# Side-chain changes in a nanobody directed at an MmcQ/YjbR protein

The target is an MmcQ/YjbR family DNA-binding protein from Actinomycetes.

Target sequence: MKSGKKLQKAARKEAEKLPGVQVAHPFGPDYETYQVAGKIFLLLARVPRESAGQGIDENLRGKRALILKSDPLDAETLRGKYPEIGPGYHMNKKHWLTVVNGESIKKKLVQELVVDSYRLVVETLPKAEQPGKHS

Starting nanobody, numbered sequentially along the chain: DVQLVESGGGLVQPGGSLRLSCAASGDNVSIENSGWYRQAPGKQRELVATITRGGEAWYADSVKGRFTISRDNAKNTVYLQMNSLRPEDTAVYYCNALLEVNGEDLENYWGQGTLVTVSS

This is the structural model for those sequences.
Amino acid sequence: MKSGKKLQKAARKEAEKLPGVQVAHPFGPDYETYQVAGKIFLLLARVPRESAGQGIDENLRGKRALILKSDPLDAETLRGKYPEIGPGYHMNKKHWLTVVNGESIKKKLVQELVVDSYRLVVETLPKAEQPGKHS
Amino acid sequence: DVQLVESGGGLVQPGGSLRLSCAASGDNVSIENSGWYRQAPGKQRELVATITRGGEAWYADSVKGRFTISRDNAKNTVYLQMNSLRPEDTAVYYCNALLEVNGEDLENYWGQGTLVTVSS
Repeated sequence: MKSGKKLQKAARKEAEKLPGVQVAHPFGPDYETYQVAGKIFLLLARVPRESAGQGIDENLRGKRALILKSDPLDAETLRGKYPEIGPGYHMNKKHWLTVVNGESIKKKLVQELVVDSYRLVVETLPKAEQPGKHS
Repeated sequence: DVQLVESGGGLVQPGGSLRLSCAASGDNVSIENSGWYRQAPGKQRELVATITRGGEAWYADSVKGRFTISRDNAKNTVYLQMNSLRPEDTAVYYCNALLEVNGEDLENYWGQGTLVTVSS
């Protein structure tokens, strides 16, 4: 994908299809949170330019990004395969990824990462709070 | 129990100063991004200032040069130093923060609000 805006638009569109999703802009219009039952599964933001103790790859800094939850083993594989994918810059790098735009990042991969993050978060919820399993 | 607790509001004369605090409490929590909102009577809630985990700040034009946001990561606390206060700064001030909980989950919390009254 050629731009961070297109990257974020693809992630936003996929997230909006998922059941029980709530959206907020707690820190300005360029900082969007996508939540299910109060837990974030997708964050649209810019990667900080500062690297003090954060372990942020130089090639990711200042770019529009997706921050997503991932299984730790899958996360390790994804970071090894895609130069555009780094560890989550805010917190525990084991469970979170940072994704920026680039030639290797296709729309289908973005959609899969959003759905996988959502699923991982939903699985942590009490069954009564899980959306989409009612009929 | 994870929560945000605000303090530091009160009554002050125009030109005065106040320092608001917002502390995150609970086991294994840390503040990622955070900010202050305010809501004056009869008005919509507005974003006043934000600060990233790395200390990068943003300010609304109405408060630039008068307000300073800062953080103390060791205390899980965010501060809003408010100087040269004006009657139009009168509002309930709310802390909002993205918290990392138990090293895994990201959750967004609001404080209960602290009242700032600027009156001569």

Every structure and binding outcome described here is computed rather than measured.

1. There is reason to expect that E32->F/D105->E makes binding much weaker. In the starting binder, E32 in CDR1 hydrogen-bonds to target H90, and D105 in CDR3 forms salt bridges with target K39 and K69. The mutant cannot be placed reliably on the target, so neither change can be singled out. The starting sequence remains the working design.

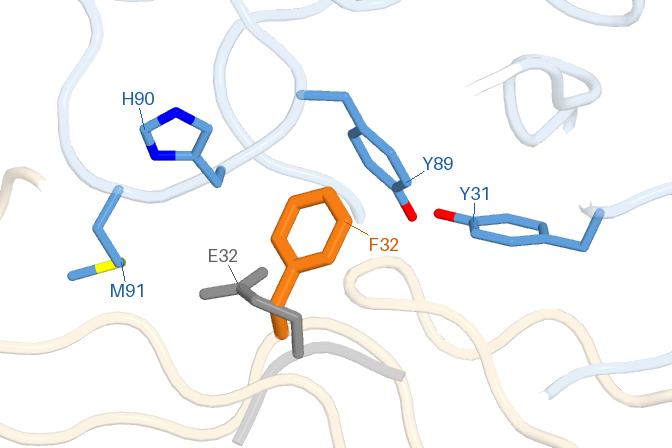
E32->F is shown with the old side chain in gray, the new one in orange, and target Y31, Y89, H90 and M91 in blue. Only one of the repeated predictions is pictured each time, with dashes for its possible hydrogen bonds; the text goes by what most predictions agree on, which may be fewer bonds.

2. Introducing E32->L/G103->E is predicted to raise binding. L32 trades the hydrogen bond to target H90 for nonpolar contact with target M91, while E103 in CDR3 keeps the backbone hydrogen bond to target N92. Binder R53 now lies against target H90, although binder N33 loses its hydrogen bond to target Y31. Leucine suits a methionine neighbour, but the credit cannot be divided. Both changes enter the working design.

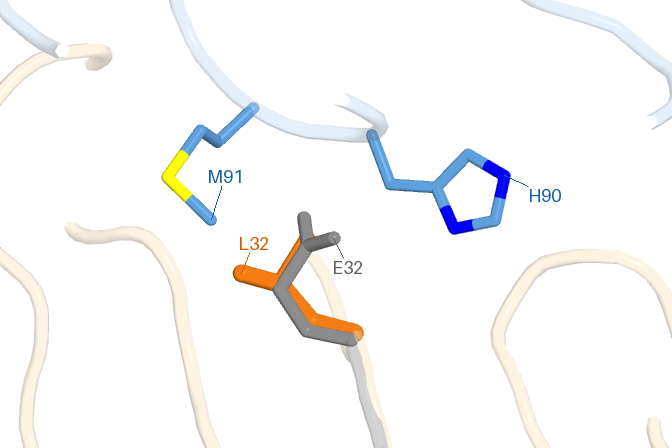
E32->L is shown beside target H90 and M91.

3. Carrying N33->V, the binder is expected to bind worse than the working design. Valine in CDR1 touches target F27 and Y31 as asparagine does, but framework Y37 loses a hydrogen bond to the backbone of target H25. Branching close to the backbone may shift the fit in a way that new packing by binder L32 and N96 does not repay. N33 stays.

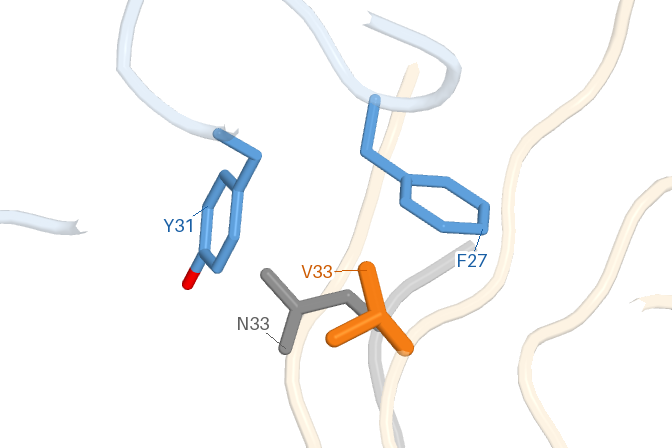
N33->V is shown beside target F27 and Y31.

4. If you make L98->I, predicted binding goes up. This CDR3 residue keeps its contacts with target F27 and Y31 and now also reaches target I40. The two side chains are isomers, so the gain probably comes from a shape better matched to this hydrophobic patch. I98 is carried forward.

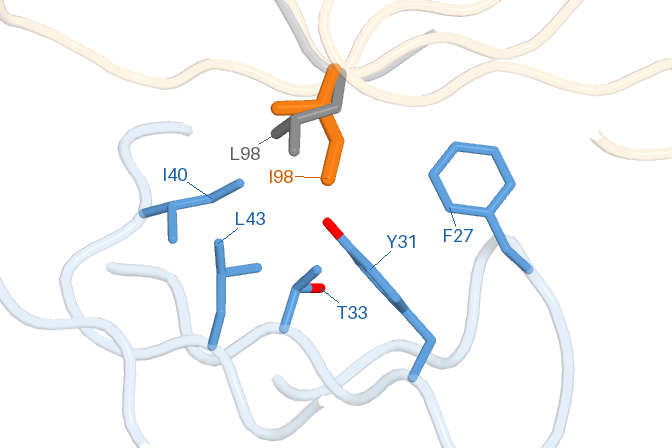
L98->I is shown among target F27, Y31, T33, I40 and L43.

5. The E103->N change spares modelled affinity. Either residue hydrogen-bonds to target N92 through its own backbone, which plausibly explains why removing the charge matters so little. The working design keeps E103.

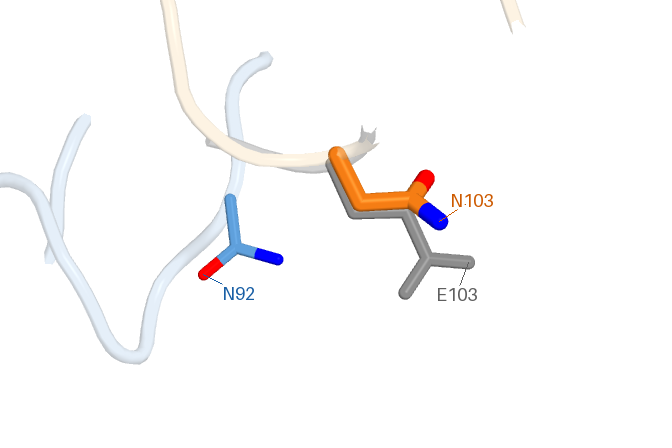
E103->N is shown beside target N92.

6. There is reason to expect that R53->K/E107->D weakens binding greatly. In CDR2, lysine reproduces arginine's contact with target H90 and the hydrogen bond to that residue's backbone. In CDR3, the shorter D107 replaces packing against target K39 with a salt bridge to it. These contacts do not explain so large a loss, and neither change is kept.

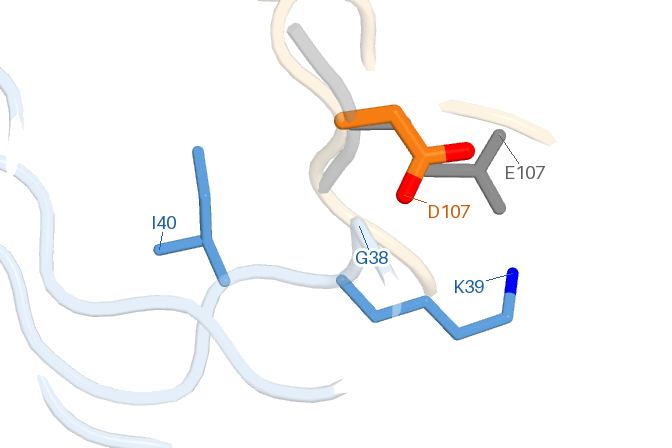
E107->D is shown with target G38, K39 and I40.

7. Introducing G35->K is predicted to lower binding sharply. G35 in CDR1 only grazes target F27, and the mutant yields no dependable model of the complex. A long, charged side chain probably finds too little room beside that ring. Glycine stays.

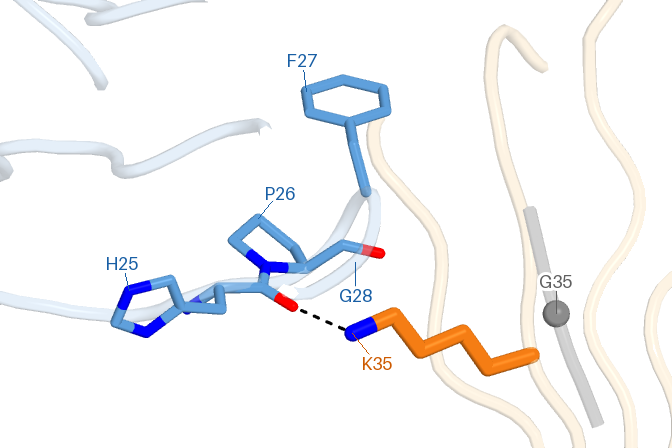
G35->K is shown with target H25, P26, F27 and G28.

8. Carrying R53->P, the binder is expected to bind better than the working design. Proline gives up the hydrogen bond to the backbone of target H90 but rests against both Y89 and H90 of the target, and binder N33 regains its hydrogen bond to target Y31. The compact ring may suit these aromatic neighbours while stiffening CDR2. P53 is adopted.

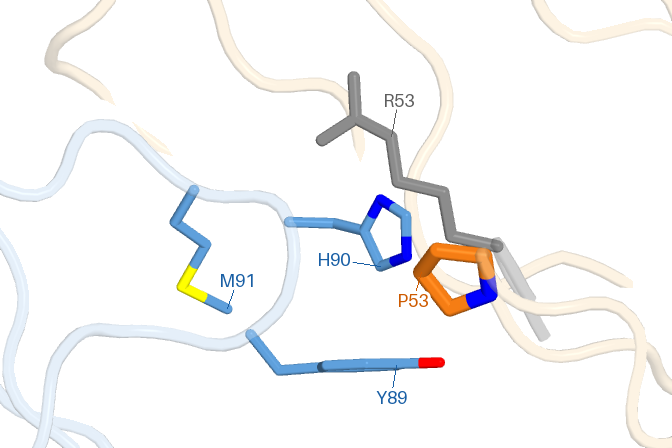
R53->P is shown with target Y89, H90 and M91.

9. If you make T52->N, computed binding stays put. Threonine at this CDR2 position has no persistent target contact in the working design, and asparagine merely brushes target P48, so little seems to be at stake. T52 is retained.

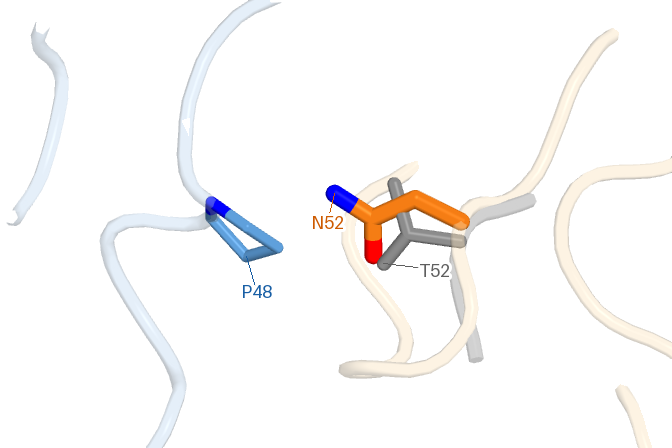
T52->N is shown beside target P48.

10. The P53->K/D105->Q pair leaves predicted affinity about where it is. K53 touches target H90 but no longer Y89, and binder N33 loses its hydrogen bond to target Y31. Q105 replaces two salt bridges with a hydrogen bond to target K39, suggesting that its charge is dispensable. The tolerance of K53 also hints that E107->D is the costly change in mutant 6, though the backgrounds differ. The pair is not kept.

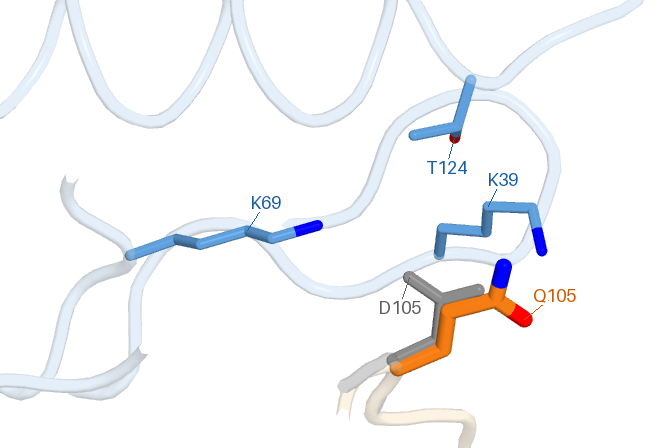
D105->Q is shown with target K39, K69 and T124.

11. There is reason to expect that N33->D/N108->L makes binding stronger. D33 preserves the packing against target F27 and Y31 and the hydrogen bond to the latter. In CDR3, L108 settles against target P26, where asparagine only skims the surface. Binder N96 gains a hydrogen bond to the backbone of that proline, and binder I98 reaches target L43. The new nonpolar contact may seat CDR3 more closely, although this mutant isolates neither change. Both are carried forward.

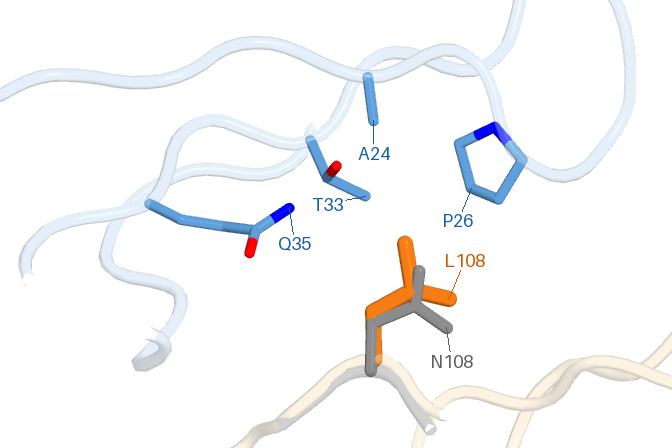
N108->L is shown with target A24, P26, T33 and Q35.

12. Introducing I98->M/L106->A is predicted to leave binding intact. M98 keeps target I40 but exchanges target F27, Y31 and L43 for M91. A106 in CDR3 loses target W96 while preserving the main-chain hydrogen bond with target I40, and binder E100 loses its bond to target N92. New contacts, from binder D33 to target H90 and binder L108 to target I40, may compensate. The working design is unchanged.

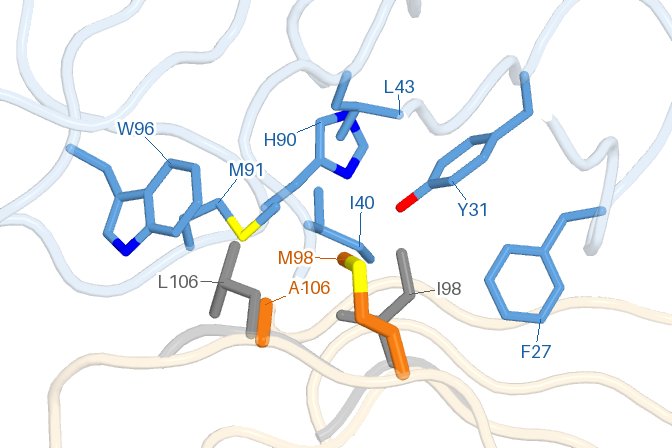
I98->M/L106->A is shown among target F27, Y31, I40, L43, M91 and W96.

13. Carrying D33->E/G35->M, the binder is expected to bind far worse than the working design. The longer E33 loses the hydrogen bond to target Y31. M35 meets target P26 and F27, but binder N96 loses its hold on both, and binder E56 loses a hydrogen bond to the backbone of target R49. Crowding at position 35 would agree with mutant 7, though E33 may share the blame. Both changes are dropped.

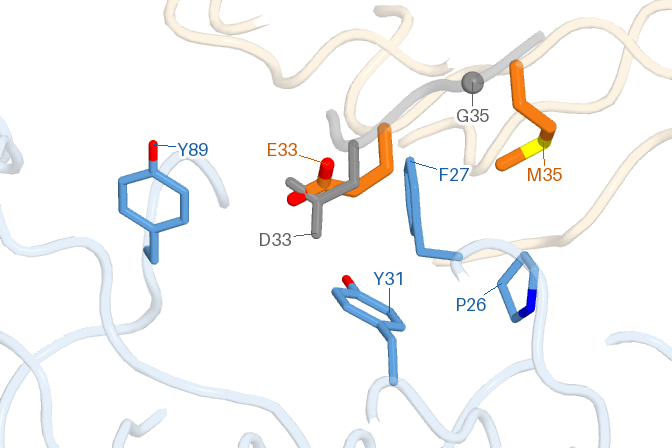
D33->E/G35->M is shown with target P26, F27, Y31 and Y89.

14. If you make L108->D, predicted binding goes down. Packing against target P26 gives way to glancing contacts, and the gains made by binder N96 and I98 in mutant 11 disappear. A carboxylate is costly to strip of water and is probably a poor partner for the nonpolar proline ring. L108 stays.

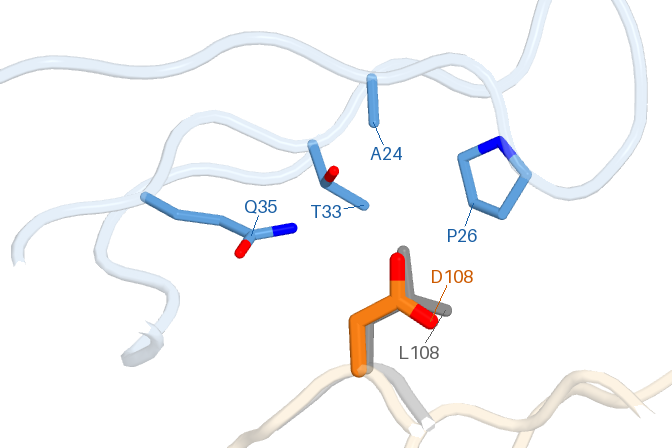
L108->D is shown with target A24, P26, T33 and Q35.

15. The D33->Y change spares computed affinity. Tyrosine loses the hydrogen bond to target Y31 but still lies against target F27 and Y31, and extends to target L43. The larger surface may offset both that loss and the separation of binder E56 from target R49 and binder I98 from target Y31. D33 is retained.

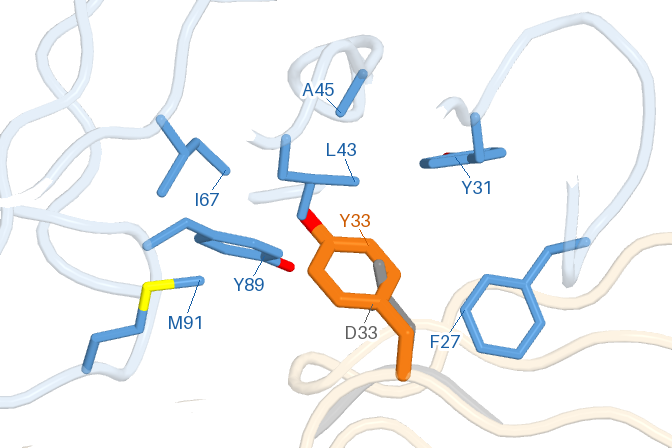
D33->Y is shown among target F27, Y31, L43, Y89 and M91.

16. There is reason to expect that L106->F/L108->G makes binding weaker. F106 keeps its main-chain bond to target I40 and its contact with target W96, but shifts from target M91 to N92. G108 has no side chain to cover target P26, and binder N96 again loses its hydrogen bond there. Binder L32 and I98 also lose some packing. The resemblance to mutant 14 implicates position 108 without clearing F106, and neither change is kept.

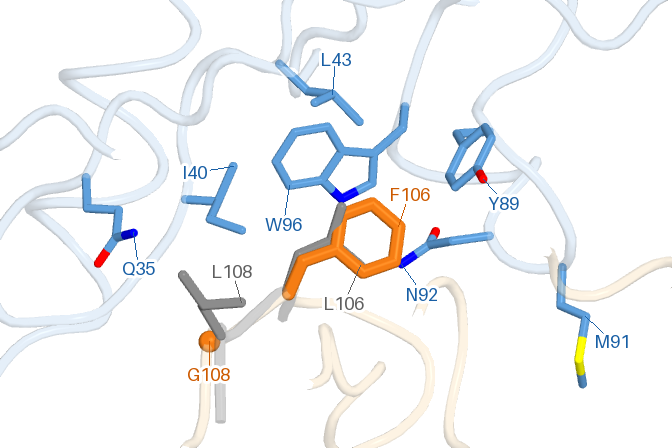
L106->F/L108->G is shown among target Q35, I40, M91, N92 and W96.

17. Introducing G35->D/P53->K is predicted to lower binding steeply. D35 puts a charge against target F27, which binder N96 no longer touches, and K53 lacks proline's contact with target Y89. Binder E56 and I98 part from target R49 and L43, respectively. Since mutant 10 tolerates K53, D35 is the likelier cause. The working design stands.

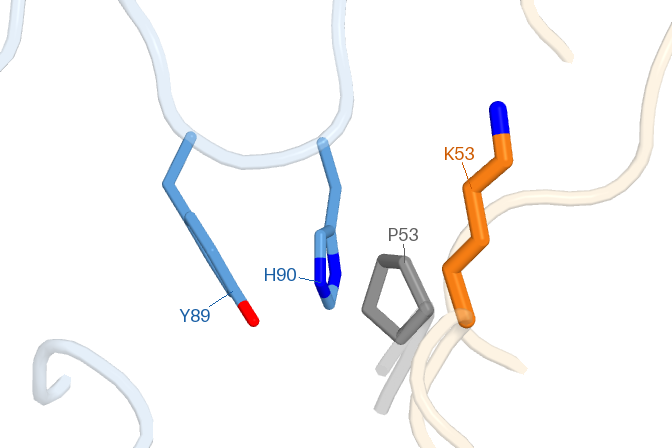
P53->K is shown beside target Y89 and H90.

18. Carrying G54->Q/L108->Q, the binder is expected to bind worse than the working design. In CDR2, Q54 hydrogen-bonds to target Y89 and H90, where glycine bonds to Y89 through its backbone. Q108 still touches target P26 and adds hydrogen bonds to target T33 and Q35. Yet binder N96 loses its bond to target P26, and binder I98 loses target L43. The added polar bonds may do little more than replace bonds to water. Neither change is adopted.

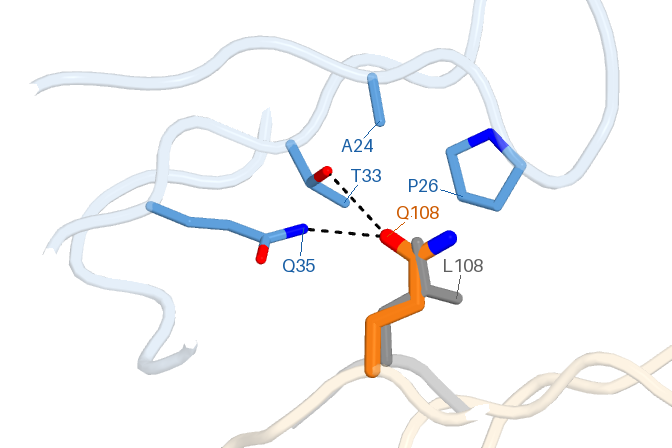
L108->Q is shown with target A24, P26, T33 and Q35.

The best design carries E32->L/N33->D/R53->P/L98->I/G103->E/N108->L. It is predicted to bind far better than the starting nanobody, and its interface is modelled with confidence.

Final sequence: DVQLVESGGGLVQPGGSLRLSCAASGDNVSILDSGWYRQAPGKQRELVATITPGGEAWYADSVKGRFTISRDNAKNTVYLQMNSLRPEDTAVYYCNAILEVNEEDLELYWGQGTLVTVSS

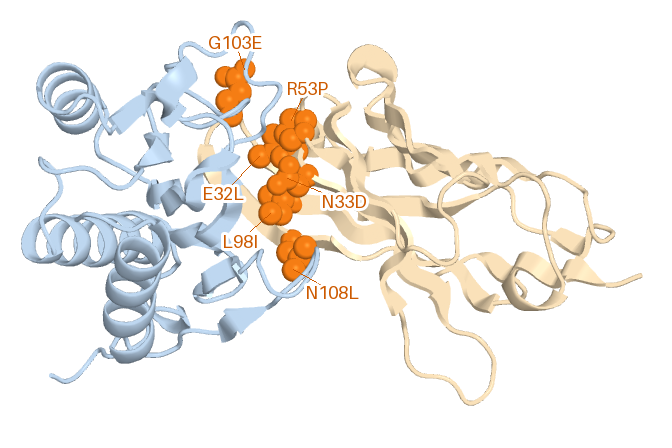
The final complex is shown with the target in pale blue, the binder in pale orange, and the side chains that differ from the start as orange spheres.

For this target, the predictions favor close nonpolar packing around its P26, F27, Y31 and I40. The binder supplies this through I98 and L108, supported by Y37, L47, T50 and N96. Isoleucine outperforms leucine at 98, and leucine outperforms aspartate at 108. Binder position 33 accepts either a short hydrogen-bonding side chain or tyrosine. Against target Y89, H90 and M91, the favored design places leucine at 32 and proline at 53.

Along CDR3, the modelled interface uses backbone hydrogen bonds from binder positions 103, 104 and 106 to target N92, W96 and I40, with some freedom of side chain at 103 and 106. Binder E104, D105 and E107 meet target K39 and K69, although one paired change tolerates glutamine at 105. The predictions disfavor valine at 33 and the loss of leucine at 108, and they do not reliably reward extra hydrogen bonds. Above all they favor glycine at binder position 35, next to target F27, since every mutant that replaces it is predicted to bind far worse.